The target is a STAS/SEC14 domain-containing protein from Cytophagales.

Target sequence: MNQISEIKGKSLLREKNLEVTYDPDTNILFCRWIGFQNKEKIMTSGKKILELFKQQKNCAKILNDNREVTGPWQDAAEWTAKEWFPQMEKAGLKHFAWIFSDNIFAELSAKSAQPSSDIVTTFKSFNEAVEWLNSKP

Starting minibinder sequence: DLIKIIEKLIKEAEKLIKKLGIKQEKDIIEHYIKKLEENKNDDEKLEELKELIEANIKFVKKLLKKQ

All structures and binding outcomes here are computed, not measured.

Is the candidate with glutamine in place of the binder's Glu48 predicted to bind better than the starting design?

Prediction: No, worse. The mutation removes a negative charge from helix 3, but neither design has a reliable placement on the target, so contacts cannot explain the result. The starting design remains the baseline, meaning the best design so far, from which each candidate is made.

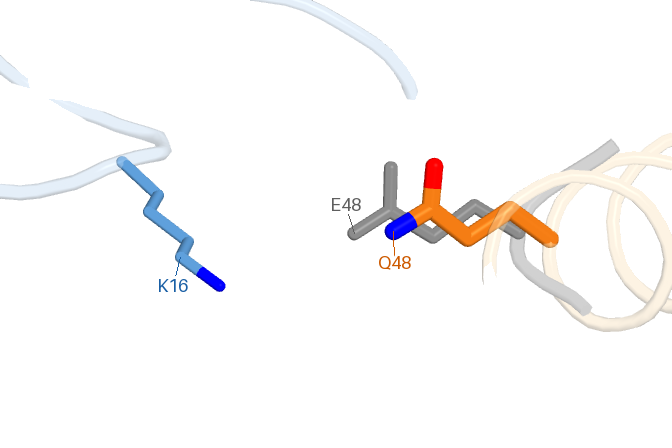
Glutamine (orange) in place of the binder's Glu48 (gray), with target Lys16 (blue). The close-ups each come from a single predicted structure, whose polar contacts are dashed; the text goes by what most predictions agree on, which may be fewer bonds.

How would you characterise the impact on the bound state of proline in place of Glu44 and histidine in place of Phe59?

Prediction: The bound state is destabilised. Both sit in helix 3, where proline could disturb the backbone and histidine adds polarity. With no dependable complex, neither can be singled out.

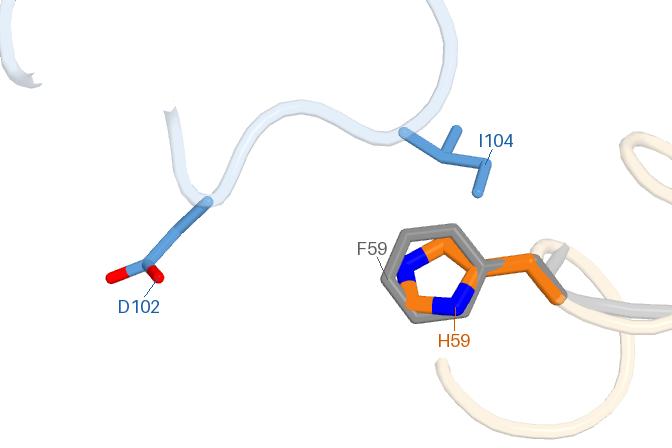
Histidine in place of Phe59, with the baseline laid onto the candidate's pose, by target Asp102 and Ile104.

Can you tell whether glycine in place of Glu44 damages the interface?

Prediction: Yes, binding likely suffers. Glycine removes a charge and may loosen helix 3, though the binder's position is too uncertain to test either explanation.

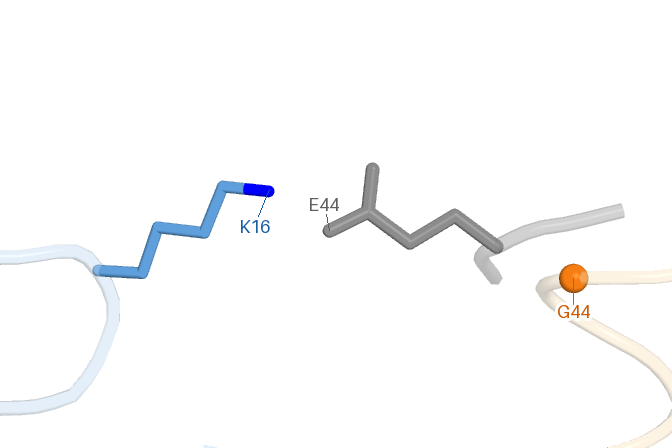
Glycine in place of Glu44, with target Lys16.

Is the candidate with lysine in place of Phe59 predicted to be the better binder?

Prediction: No, worse. A flexible, positively charged side chain replaces an aromatic ring on helix 3. Losing hydrophobic surface may matter, but there are no trustworthy contacts to show it.

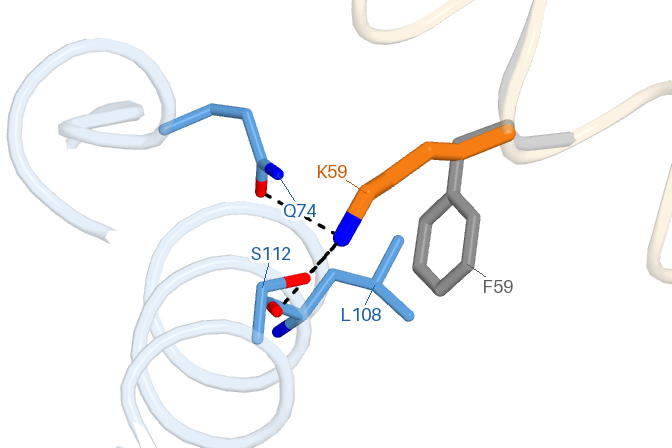
Lysine in place of Phe59, with the baseline laid onto the candidate's pose, by target Gln74, Leu108 and Ser112.

What happens to the bound state with tyrosine in place of Glu51 and histidine in place of Phe59?

Prediction: It is destabilised. Helix 3 trades an acid for a bulky ring, and a nonpolar ring for a polar one. The binding mode is unresolved, and histidine again comes paired, so its share is unknown.

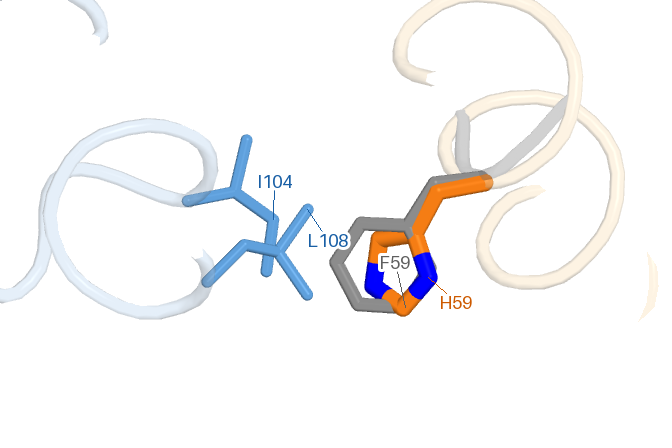
Histidine in place of Phe59, with the baseline laid onto the candidate's pose, by target Ile104 and Leu108.

Do glycine in place of Leu20 and glutamate in place of Ala55 damage the interface?

Prediction: Yes, binding likely suffers. Helix 1 loses a hydrophobic side chain, while a small residue on helix 3 becomes larger and charged. Either could impair packing, but the modelled complex is too doubtful to say.

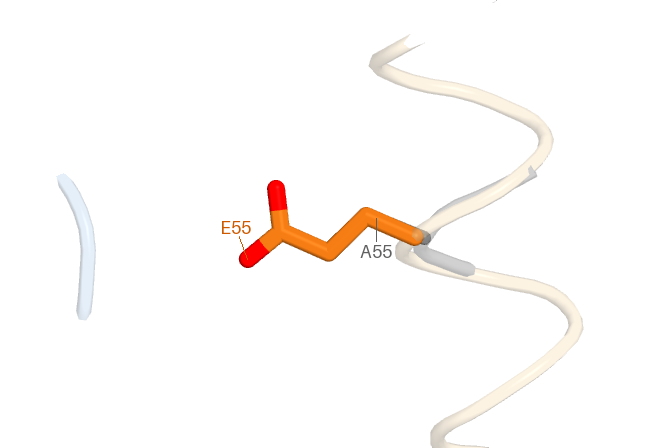
Glutamate in place of Ala55, with the baseline laid onto the candidate's pose and no target residue close enough to draw.

Is the candidate with methionine in place of Phe59 predicted to bind better?

Prediction: No, comparably, so the baseline stays. The binder still has no settled placement. Since methionine is tolerated where lysine is not, this helix 3 position probably prefers a hydrophobic side chain.

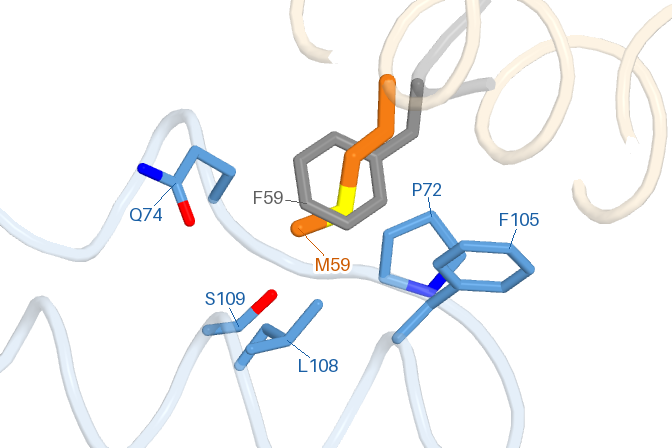
Methionine in place of Phe59, with target Pro72, Gln74, Phe105, Leu108 and Ser109.

How does arginine in place of Glu51 affect the bound state?

Prediction: The bound state is destabilised. The mutation turns a negative charge on helix 3 positive, but without reliable contacts the cause remains open.

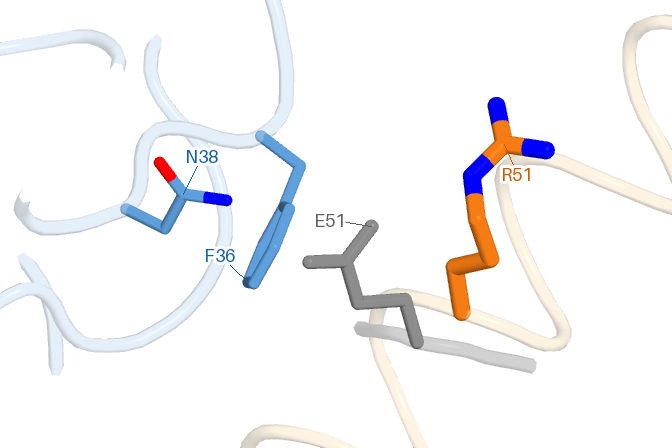
Arginine in place of Glu51, with target Phe36 and Asn38.

Would methionine in place of Leu20, together with lysine in place of Glu44, damage the interface?

Prediction: Yes, binding likely suffers. The helix 1 mutation stays hydrophobic, while the helix 3 mutation reverses a charge. Every candidate so far lacking Glu44 fares worse, though this pair neither isolates its role nor yields a credible complex.

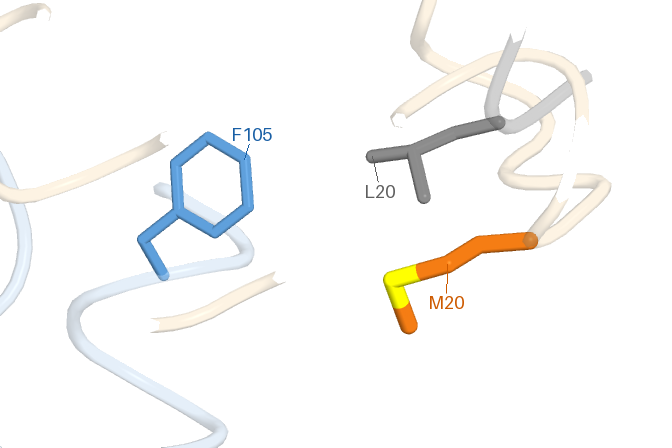
Methionine in place of Leu20, with target Phe105.

Is the candidate with glutamine in place of Glu48 and phenylalanine in place of Asn56 predicted to be the better binder?

Prediction: No, worse. The glutamine is already unfavourable alone, so the effect of adding a large ring to helix 3 is unclear, as is the binder's placement.

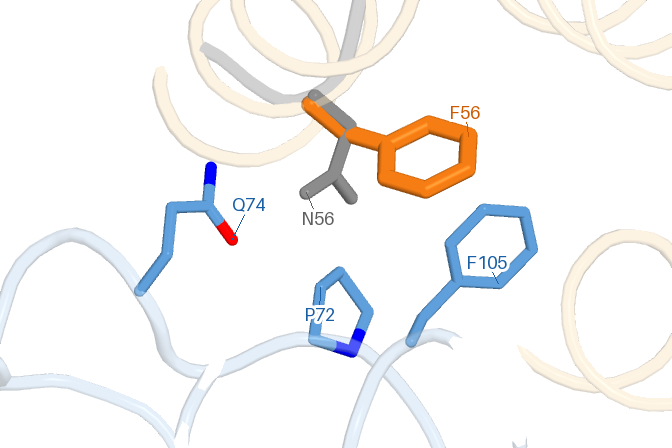
Phenylalanine in place of Asn56, with the baseline laid onto the candidate's pose, by target Pro72, Gln74 and Phe105.

How would you characterise the impact of aspartate in place of Glu48 and glutamate in place of Leu52?

Prediction: The bound state is greatly stabilised, and both mutations enter the baseline. Previously hard to place, the binder now has a defined position, with helix 3 against the target. Asp48, a shorter acid, forms a salt bridge with target Lys16. Glu52 rests against target Phe36, Thr70 and Gly71 and hydrogen-bonds to Thr70, which a leucine side chain cannot do. These polar links plausibly anchor the helix to the target's loops, although neither mutation can be credited alone.

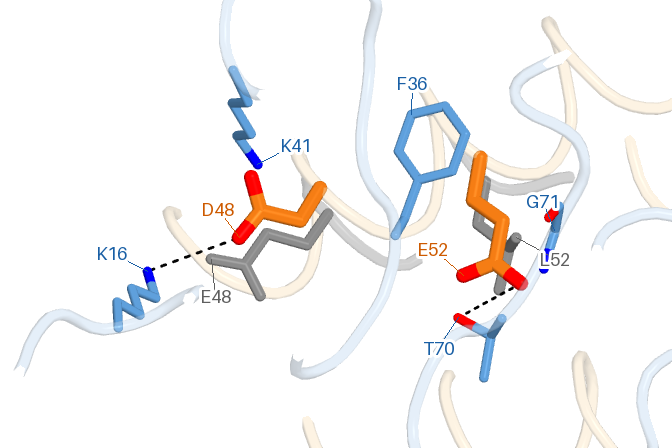
Glutamate in place of Leu52 and aspartate in place of Glu48, with target Lys16, Phe36, Lys41, Thr70 and Gly71.

Can you tell whether arginine in place of both Glu52 and Leu63 damages the interface?

Prediction: Yes, binding likely suffers severely. In the baseline's helix 3, Glu52 hydrogen-bonds to target Thr70 and Leu63 just grazes target Phe105. With the arginines, the binder can no longer be placed reliably. Losing the Glu52 interaction is a plausible cause, but the new charge at position 63 may contribute.

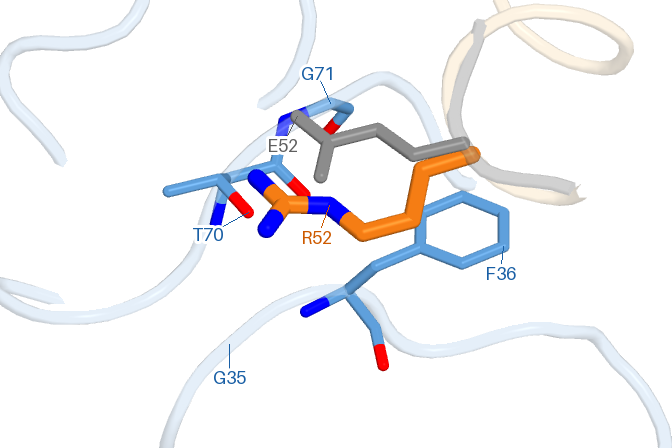
Arginine in place of Glu52, with the candidate laid onto the baseline's pose, by target Gly35, Phe36, Thr70 and Gly71.

Is the candidate with threonine in place of Asn56 predicted to be the better binder?

Prediction: Yes, far better, and it becomes the baseline. Asn56, on helix 3, contacts target Pro72 and Phe105, whereas threonine keeps only Phe105. The gain may therefore come from fit: threonine is compact and offers the aromatic ring a methyl group, while asparagine brings a polar amide that is costly to bury.

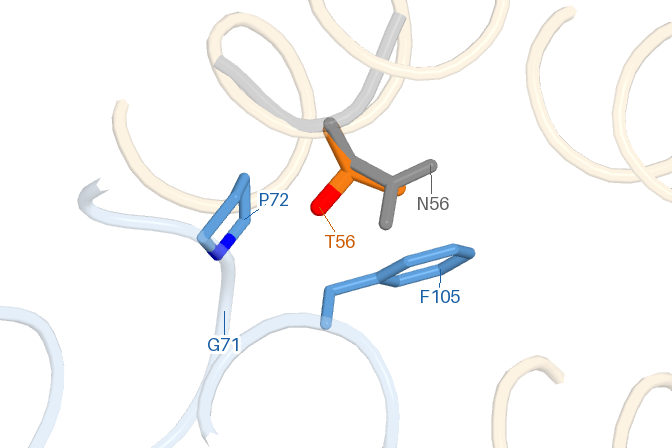
Threonine in place of Asn56, with target Gly71, Pro72 and Phe105.

What does glutamine in place of Glu51 do to the bound state?

Prediction: Its stability is essentially unaltered, and the baseline keeps Glu51. This helix 3 glutamate lies against target Phe36 and Asn38 and hydrogen-bonds to the latter. Glutamine retains only the Phe36 contact, suggesting that the charge and hydrogen bond add little.

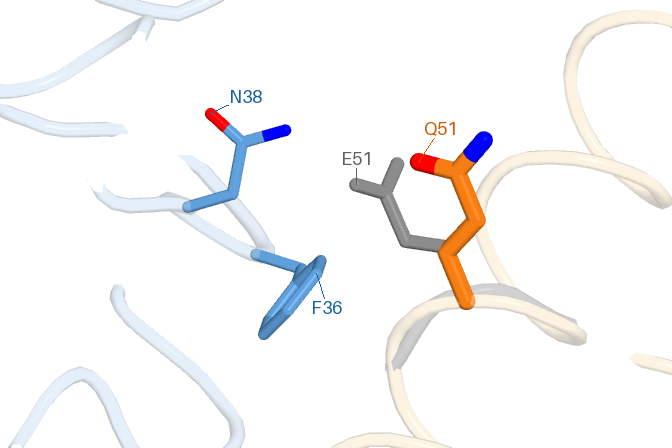
Glutamine in place of Glu51, with target Phe36 and Asn38.

Do leucine in place of Glu44 and lysine in place of Glu52 damage the interface?

Prediction: Yes, binding likely suffers greatly. On helix 3, leucine gives up Glu44's salt bridge to target Lys16 and finds no lasting contact. Lysine at position 52 still meets target Phe36, Thr70 and Gly71, but lacks the hydrogen bond. Elsewhere, binder Ile22, Gln24 and His31 lose touch with target Phe105, Ile104 and Thr70, respectively. The two acids may help align the whole binder, though their contributions cannot be separated.

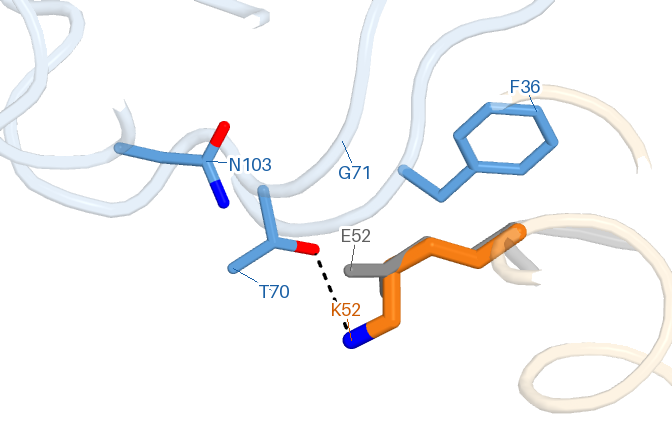
Lysine in place of Glu52, with target Phe36, Thr70, Gly71 and Asn103.

Is the candidate with serine in place of Glu30 and methionine in place of Lys62 predicted to bind better?

Prediction: No, comparably, and neither mutation is kept. Position 30, on helix 2, makes no consistent target contact with either side chain. On helix 3, methionine brushes target Gln74, where lysine has no regular partner. Both positions seem peripheral.

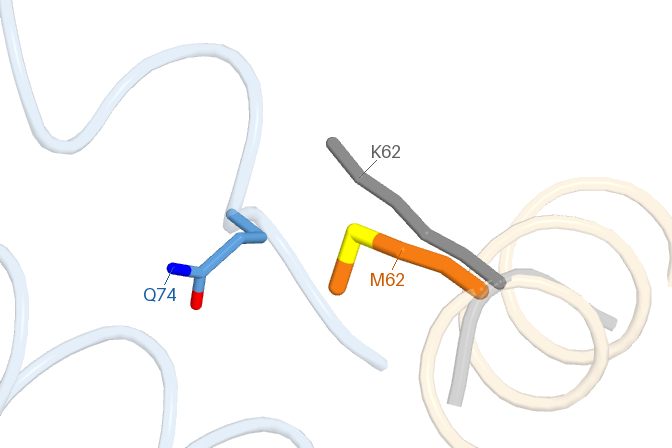
Methionine in place of Lys62, with target Gln74.

How would you characterise the impact of glutamine in place of Thr56 on the bound state?

Prediction: It is strongly destabilised, so threonine stays. Glutamine reaches from helix 3 to target Pro72 as well as Phe105, just as asparagine does. Both amides fare far worse than threonine, suggesting that a longer, more polar side chain fits poorly beside these nonpolar rings.

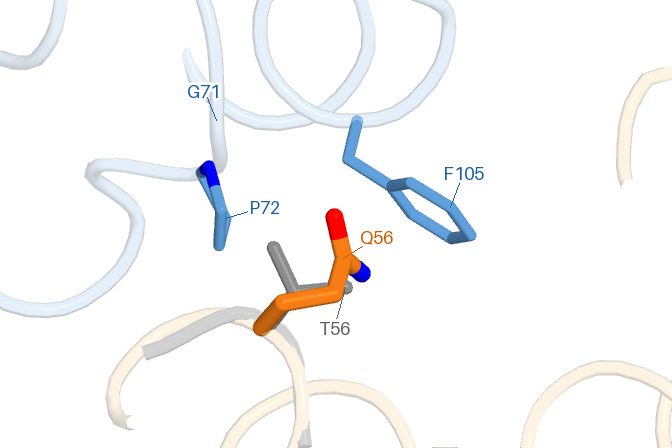
Glutamine in place of Thr56, with target Gly71, Pro72 and Phe105.

The best design overall carries aspartate in place of Glu48, glutamate in place of Leu52 and threonine in place of Asn56. It is predicted to bind far better than the start, with a confidently modelled interface.

Final sequence: DLIKIIEKLIKEAEKLIKKLGIKQEKDIIEHYIKKLEENKNDDEKLEDLKEEIEATIKFVKKLLKKQ

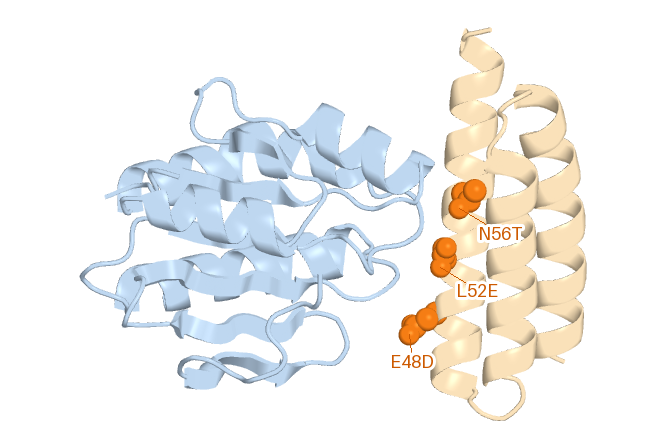
The whole final complex, with the target pale blue, the binder pale orange and side chains that differ from the start as orange spheres.

Against this target, the predictions favour a largely hydrophobic cradle around target Phe105, formed by binder Ile17, Leu20, Ile22, Ile28, Thr56, Phe59, Val60 and Leu63. Position 56 does best with compact threonine. Phe59 also reaches target Pro72, Gln74 and Leu108 and appears to need hydrophobic bulk, although its replacements are tested only in the starting design. Around this core, binder Ala55 meets target Phe36 and Pro72, while binder Gln24 and His31 meet target Ile104 and Thr70, respectively.

The predictions also favour acids along helix 3. Glu52 hydrogen-bonds to target Thr70, Glu44 pairs with target Lys16, and Asp48 pairs in the final model with target Lys41 rather than Lys16. Position 51, against target Phe36, accepts glutamate or glutamine. The changes to avoid, on this computed evidence, are amides at position 56, loss of Glu44, polar or charged residues at 59, and positive charges at 51 or 52, bearing in mind that several of these appear only in paired mutations.